The binder covered a mostly helical surface of SirA, the sporulation inhibitor of replication protein from Sporolactobacillus, where aromatic and aliphatic side chains lie among charged ones. All structures here were modeled, so every effect on binding is a prediction rather than a measurement.

Target sequence: MRSYHIYLIKDSISEHYFGKEEKLFRLFKDCRSAQDKHLKEVMYRQVCYISHHLDVRRFGMQLQTACSFMPEYTYEDPIHYLKSRRPYSEAVLELRDRELKMTAQGTSDMEVTFFEVLRKLDGHFLAIDFQRRQCAWLNPIKNADFLQSKVDLISRDSVH

Starting binder, an 87-residue minibinder: DIDELLFLIFFLLLEGLYYFKKKYRKIDDDDDKKKEKLLKLYDDFEKKVKKKAKKAKKNPNNPDGKKEFVKEAKKLLKKFMKEIAKQ

This is the structural model for those sequences.
Amino acid sequence: MRSYHIYLIKDSISEHYFGKEEKLFRLFKDCRSAQDKHLKEVMYRQVCYISHHLDVRRFGMQLQTACSFMPEYTYEDPIHYLKSRRPYSEAVLELRDRELKMTAQGTSDMEVTFFEVLRKLDGHFLAIDFQRRQCAWLNPIKNADFLQSKVDLISRDSVH
Amino acid sequence: DIDELLFLIFFLLLEGLYYFKKKYRKIDDDDDKKKEKLLKLYDDFEKKVKKKAKKAKKNPNNPDGKKEFVKEAKKLLKKFMKEIAKQ
């Protein structure tokens, strides 16, 4: 199972940290893994400073509009599903107040589809894979290498 | 302007956070007073940086305002790093 945490980063941060994503990744990683509640709170204030609070209802409606034509798509508020059978591919996208959480199984087709939809909704989404210690922007100019690298990584792991 | 100021604030807060975390993690888990003191030092630093930025935002067309913010915020960071080192 693959897991992604996706944040909408404020424009000036995403622009200045393009090519320096490791610094942002470290903040998110350290905040997630901190055991001391007070230290976690200090780091979380910085996470909140650089990211947007999401209007889950409005964003959910935009996502539904973008996805509703696909036969693979179903929706159970606040959870969005893409599932295909041949080949098996499944992605589950949960909307939260400050992050989108995606889990995926099978081939990467459904998770890549969600990434393409999110990229078109205009914003500086930063996708984080904590398990593989990778992150990238979903913007085509900034995140083309990450999306291609994620697809390549999954394909290479499957072959090797 | 406003976009660059947001970045400069975050850059300074991240730099401060690096030194804060390094010291904070060395404090014994039971020493609540020392932890609280460090947390207050970082909170005060963050507030002062943001307060200086607020002053710079009042005059967005004045290039001296941003230059003065950078100068004052660097002083705040230096003072914070010295205070953290004493702990």
């Amino acid at each position: 199972m693959r897991s992604y945490h996706i944040y909408l980063i404020k424009d000036s941060i995403s622009e200045h940290y393009f090519g320096k994503e490791e610094k942002l990744f470290r903040l998110f990683k350290d905040c997630r893994s901190a055991q001391d509640k007070h230290l976690k709170e200090v780091m979380y204030r910085q996470v909140c400073y650089i990211s947007h609070h999401l209007d889950v209802r409005r964003f959910g409606m935009q996502l539904q509009t973008a996805c509703s034509f696909m036969p693979e798509y179903t929706y159970e508020d606040p959870i969005h599903y893409l599932k295909s059978r041949r080949p098996y591919s499944e992605a589950v996208l949960e909307l939260r107040d400050r992050e989108l959480k995606m889990t995926a199984q099978g081939t990467s087709d459904m998770e890549v589809t969600f990434f393409e939809v999110l990229r078109k909704l205009d914003g500086h989404f930063l996708a984080i894979d904590f398990q593989r210690r990778q992150c990238a922007w979903l913007n085509p100019i900034k995140n083309a290498d990450f999306l291609q690298s994620k697809v390549d990584l999954i394909s290479r792991d499957s072959v090797h | 302007d406003i976009d660059e100021l947001l970045f400069l604030i975050f850059f300074l807060l991240l730099e401060g956070l690096y030194y804060f975390k390094k010291k904070y993690r060395k404090i014994d888990d039971d020493d609540d007073k020392k932890k609280e003191k460090l947390l207050k030092l970082y909170d005060d630093f963050e507030k002062k940086v943001k307060k200086k930025a607020k002053k710079a935002k009042k005059n967005p067309n004045n290039p001296d305002g941003k230059k003065e913010f950078v100068k004052e915020a660097k002083k705040l960071l230096k003072k914070f790093m010295k205070e953290i080192a004493k702990q």

The binder's first helix ran from target S12 to D36, and its second lay along target H38, V42, R45 and Y49. Mutations always refer to the binder. Each variant was compared with the baseline, the best design up to that point.

## Variant 1: I9T

I9, in the first helix, packed against target Y49. I9T was evaluated for its effect on binding, and the prediction was strongly favorable. T9 still touched Y49, while binder L13 eased away from target Q46. A smaller, more polar side chain may suit this spot, though the contacts did not explain so large a gain. I9T entered the baseline.

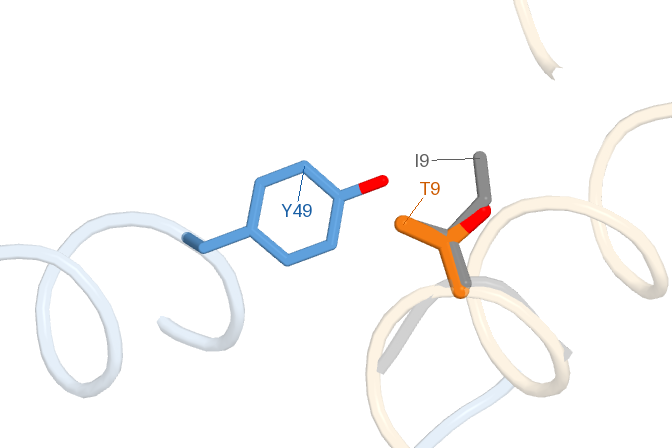
I9T beside target Y49, with the old side chain in gray, the new one in orange and target residues in blue. Dashes in these pictures mark polar contacts in a single prediction; the description keeps to bonds found in a majority of the models.

## Variant 2: E4R+L17I+Y24I

In the first helix, E4 grazed target H16, L17 rested on target M43, and Y24 packed against target D36 and L39, hydrogen-bonding to D36. The variant was predicted to bind much worse. R4 hydrogen-bonded to H16, I17 touched target M43 and Q46, and I24 met target D36 and H38. Losing the tyrosine's hydrogen bond may have outweighed the added contacts, but no mutation was isolated.

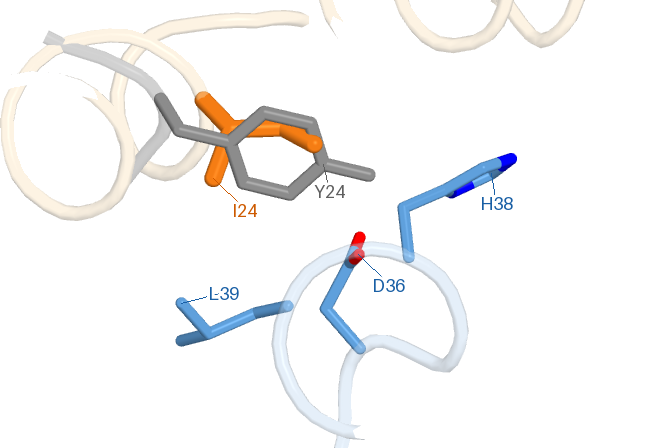
Y24I with target D36, H38 and L39.

## Variant 3: F7N+F10L+Y24N

F7 lay on target H16 and Y17, and Y24 held target D36. F10 sat among target I13, Y17, L24, L27, Y49 and I50. With these mutations made, the binder was expected to bind far worse. No reliable pose emerged. Removing three aromatic rings probably stripped away too much packing surface.

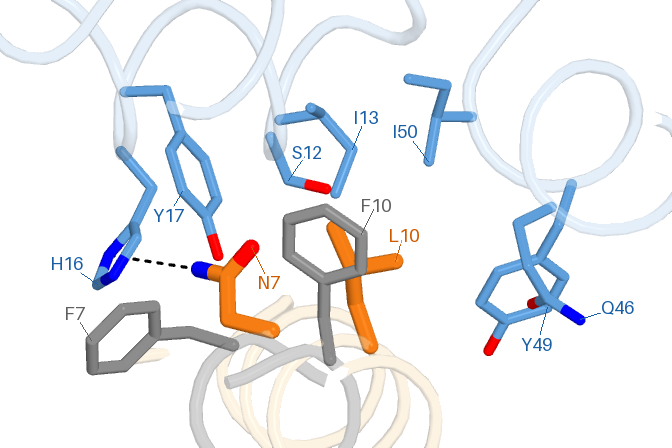
F10L and F7N near target I13, H16, Y17, Y49 and I50.

## Variant 4: F10G+L39T+D43Q

F10 filled that hydrophobic pocket. In the second helix, binder L39 touched target H38, and D43 formed a salt bridge with target R45. The computed effect of the combination was strongly unfavorable, and the binder could not be placed with confidence. Glycine would empty the pocket and weaken the helix, while glutamine would remove the charge facing R45. Either could have contributed.

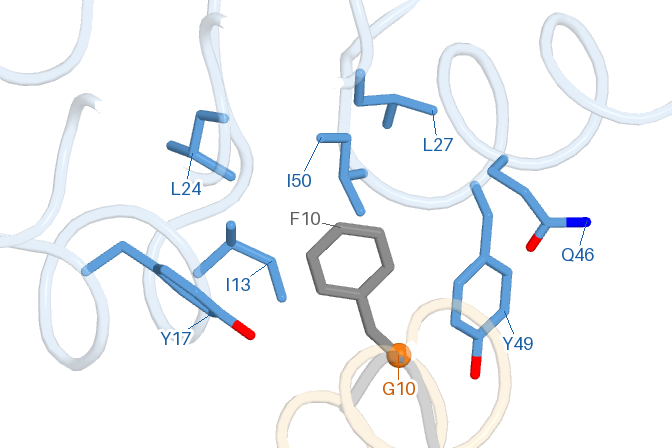
F10G, overlaid on the earlier design's pose, among target I13, Y17, L24, L27, Y49 and I50.

## Variant 5: L6V+F10I

L6 packed on target I13 and Y49, one helical turn from the pocket residue F10. The L6V+F10I variant bound much worse in the model. V6 touched target S12 and Y49 but lost I13. I10 kept part of the pocket and met target Q46, yet no longer reached target L24 or L27. These shorter, beta-branched side chains probably left the hydrophobic surface underfilled.

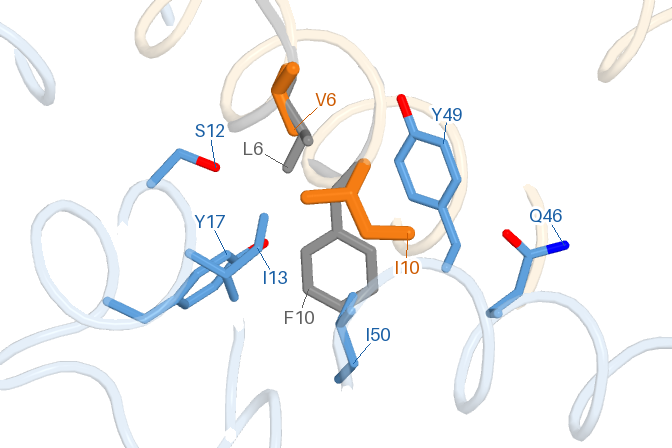
F10I and L6V near target S12, I13, Y17 and Y49, with the old binder overlaid on the new pose.

## Variant 6: F10Y+L17K+L39W

F10 occupied the pocket, L17 contacted target M43, and binder L39 contacted target H38. Making these mutations was predicted to weaken binding greatly. The model settled on no dependable arrangement. A hydroxyl in a nonpolar pocket, a charge against methionine and a bulky ring beside H38 were all plausible causes.

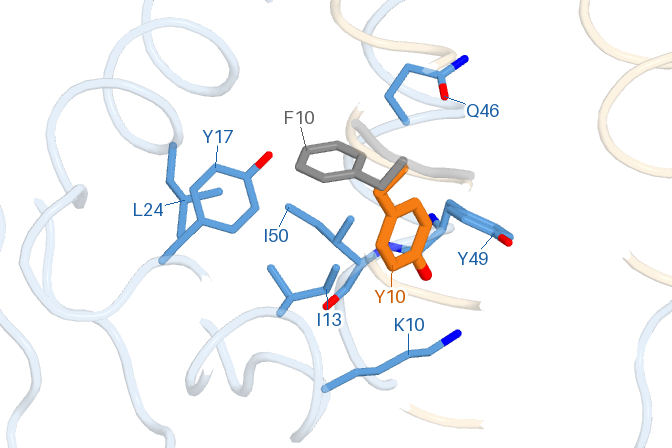
F10Y, overlaid on the earlier design's pose, near target I13, Y17, L24, Y49 and I50.

## Variant 7: L13M+L17N

Midway along the first helix, L13 only brushed target Q46, while L17 packed on target M43. The pair was evaluated, and the predicted effect was strongly unfavorable. M13 stayed marginal, and N17 only skimmed target V42 and M43. The loss of hydrophobic packing at position 17 seemed the likelier cause.

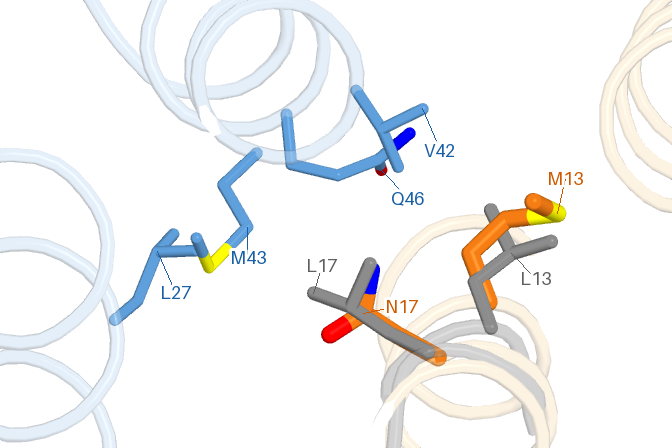
L17N and L13M with target L27, V42, M43 and Q46.

## Variant 8: L6Y+T9I

L6 lay against target I13 and Y49, and T9 also touched Y49. The variant was predicted to bind far worse. Y6 kept that packing and added hydrogen bonds to target K10 and Y49, and I9 still touched Y49, but binder D3 lost its backbone hydrogen bond to target S12. Because T9I undid an earlier large gain, it may account for the drop without any penalty from tyrosine.

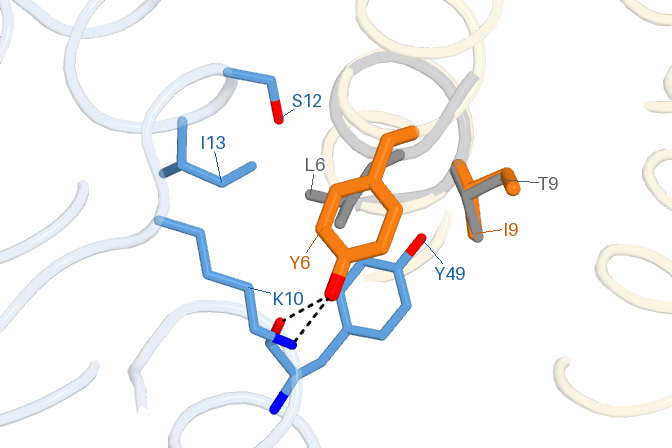
L6Y and T9I with target K10, S12, I13 and Y49.

## Variant 9: F7L

F7 packed against target H16 and Y17. With F7L made, the binder was expected to bind about equally well. L7 kept H16 but lost Y17, and binder F10 lost target Y49. New packing elsewhere, including binder F11 on H16, may have compensated. The baseline kept F7.

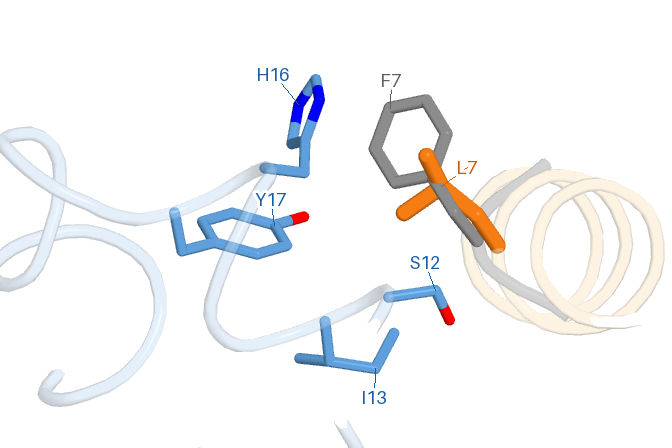
F7L with target S12, I13, H16 and Y17.

## Variant 10: L13N

L13 made only glancing contact with target Q46. The computed effect of L13N was neutral. N13 was just as peripheral, and binder Y42 gained a hydrogen bond to Q46. This tolerance supported the idea that L17N had been the costly mutation in variant 7. L13 was retained.

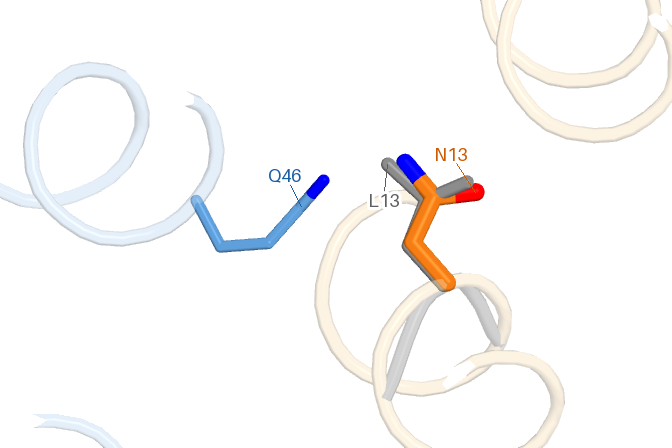
L13N beside target Q46.

## Variant 11: D3N+E46M

D3, in the N-terminal loop, hydrogen-bonded through its backbone to target S12. E46, in the second helix, formed a salt bridge with target R45 and a hydrogen bond with target Q46. The variant was predicted to bind much worse, and its placement was uncertain. Asparagine could in principle keep a backbone bond, whereas methionine could not replace the carboxylate's interactions, making E46M the stronger suspect.

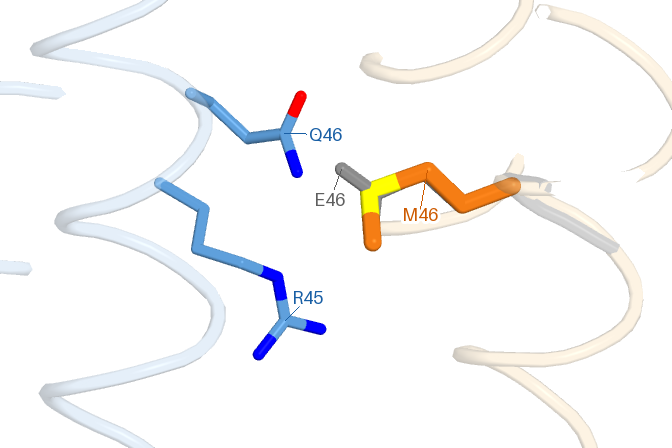
E46M, overlaid on the earlier design's pose, with target R45 and Q46.

## Variant 12: F7I+Y24R

F7 covered target H16 and Y17, while Y24 contacted target D36 and L39. With both mutations made, modeled binding became far worse. I7 touched target S12 and H16. R24 formed a salt bridge with D36 but lost target L39, and binder K35 lost its own bridge to D36. Arginine may simply have displaced an existing charge pair at the cost of aromatic packing, although isoleucine could also have fitted poorly.

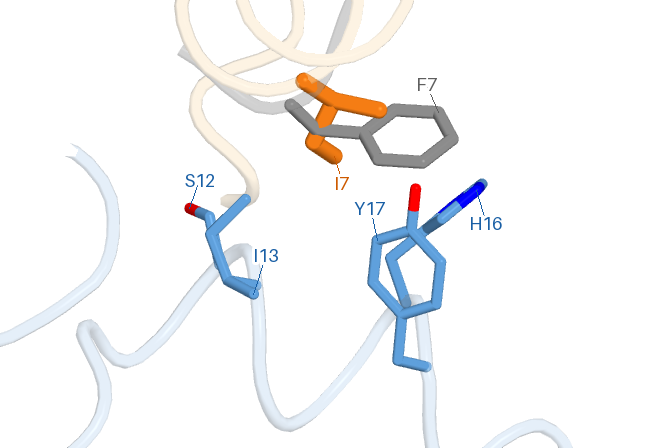
F7I with target S12, I13, H16 and Y17.

## Variant 13: L6E+K23F

L6 packed on target I13 and Y49, while K23, farther along the first helix, had no stable target contact. The pair was evaluated, and the prediction was favorable. E6 formed a salt bridge with target K10 and a hydrogen bond with target S12, keeping Y49 but losing I13. F23 made no steady contact. Binder Y18 engaged target R26 and D30, while D3 lost its bond to S12. The new polar contacts may have helped, but an indirect effect of F23 was also possible. Both mutations were carried forward.

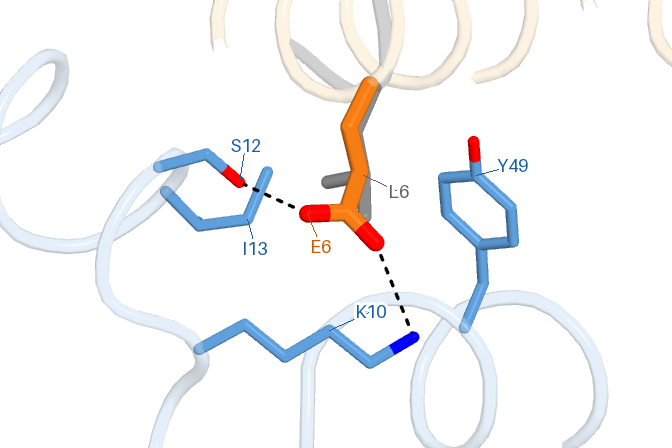
L6E with target K10, S12, I13 and Y49.

## Variant 14: K40E

K40, in the second helix, had no lasting contact with the target. The K40E variant was predicted to bind about as well. E40 also stayed clear, which probably explained why reversing the charge mattered little. It was not adopted.

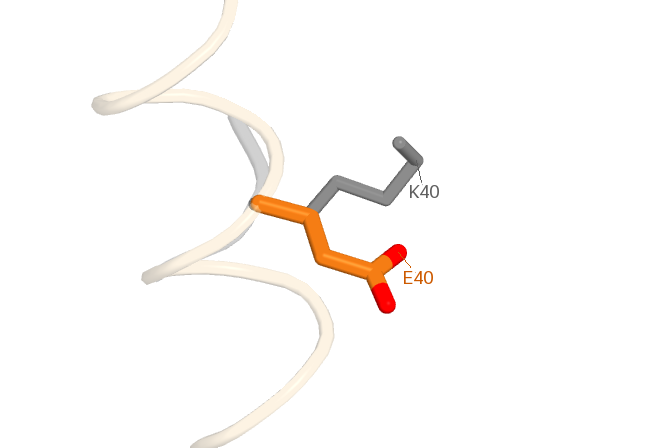
K40E, with no target residue close enough to be drawn.

## Variant 15: E6L+F11E+D32K

E6 contacted target K10, S12 and Y49. F11, in the first helix, grazed target Y17, and D32, in the second, had no steady partner. With these mutations made, the binder was expected to bind better. L6 packed on target K10, I13 and Y49, E11 hydrogen-bonded to Y17, and K32 remained without a partner. Binder I2 settled on target S12 and E15, and D3 regained its backbone bond. Trading a little-used ring for a hydrogen bond may have helped, though credit could not be assigned, and the salt bridge at position 6 appeared dispensable. All three mutations entered the baseline.

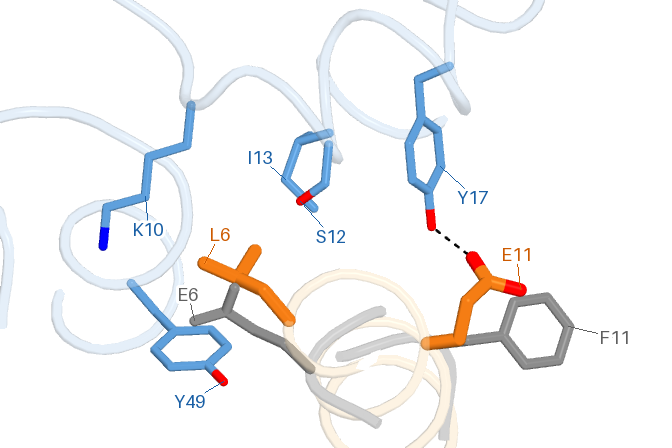
E6L and F11E with target K10, S12, I13, Y17 and Y49.

## Variant 16: F7H

F7 still lay on target H16 and Y17. F7H was evaluated, and the predicted effect was neutral. H7 packed on H16 and hydrogen-bonded to it and to target S12. These gains may have offset the loss of Y17 packing and of binder E4's hydrogen bond to H16. F7 stayed.

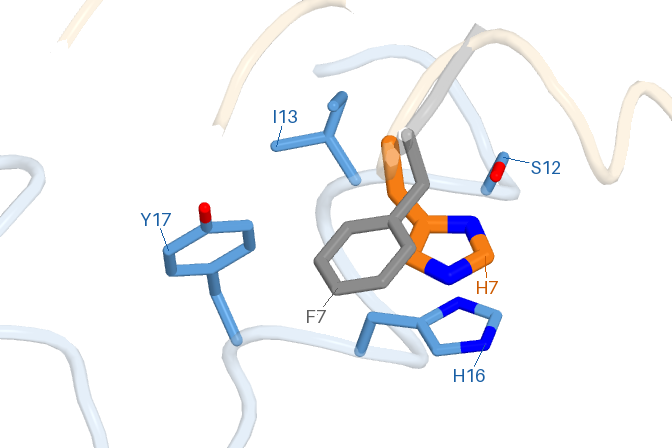
F7H with target S12, I13, H16 and Y17.

## Variant 17: Y18R

Y18, in the first helix, packed on target R26 and D30, hydrogen-bonding to D30 and to the backbone of R26. The Y18R variant was predicted to bind far worse, and no trustworthy pose was found. Arginine might have paired with D30, but it probably sacrificed the ring's packing and put a positive charge beside R26.

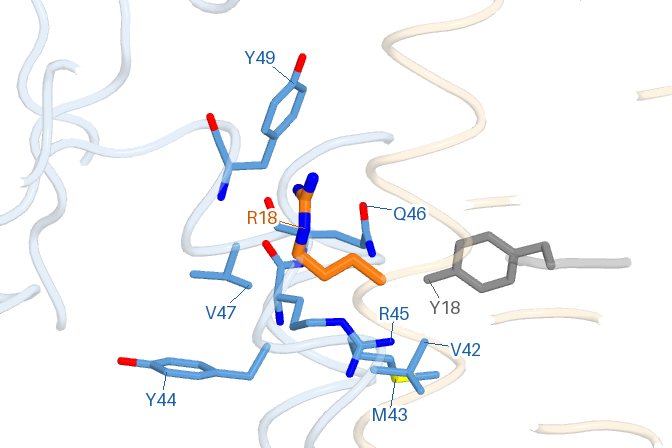
Y18R, overlaid on the earlier design's pose, with target V42, M43, R45, Q46 and Y49 among the residues drawn.

## What the target favored

The best design was variant 15, which differed from the start by I9T+F11E+K23F+D32K. It was predicted to bind far better than the starting binder, with a confidently modeled interface.

Final binder: DIDELLFLTFELLLEGLYYFKKFYRKIDDDDKKKKEKLLKLYDDFEKKVKKKAKKAKKNPNNPDGKKEFVKEAKKLLKKFMKEIAKQ

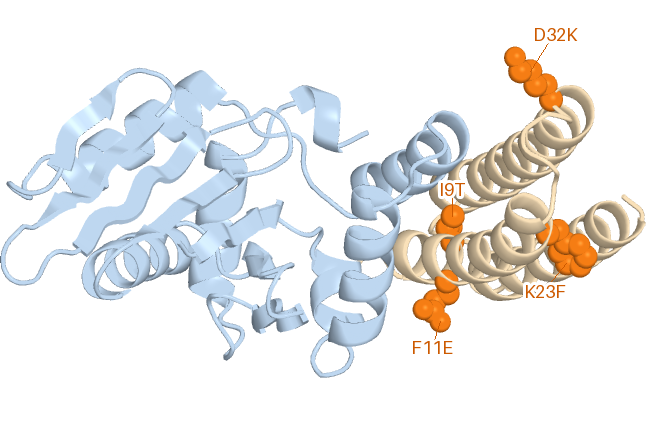
The final complex, with the target in pale blue, the binder in pale orange and the side chains that differ from the start as orange spheres.

The predictions favored a hydrophobic center on the binder's first helix, with F10 in the pocket formed by target I13, Y17, L24, L27, Y49 and I50, and L17 on target M43. Every variant replacing either fared much worse, though always alongside other mutations. Beside target Y49, threonine at position 9 was clearly preferred to isoleucine.

Around that center, the models favored tyrosines that both packed and hydrogen-bonded: Y18 at target R26 and D30 and, less certainly, Y24 at target D36. The best design also kept acidic D43 and E46 facing target R45, paired K21 and K35 with target D30 and D36, and placed E11 by target Y17. There was more latitude at position 6 (leucine or glutamate), position 7 (phenylalanine, leucine or histidine), and the peripheral positions 13 and 40.

The predictions argued against shrinking F10, making position 17 polar, replacing either tyrosine with arginine, or removing the acids opposite target R45.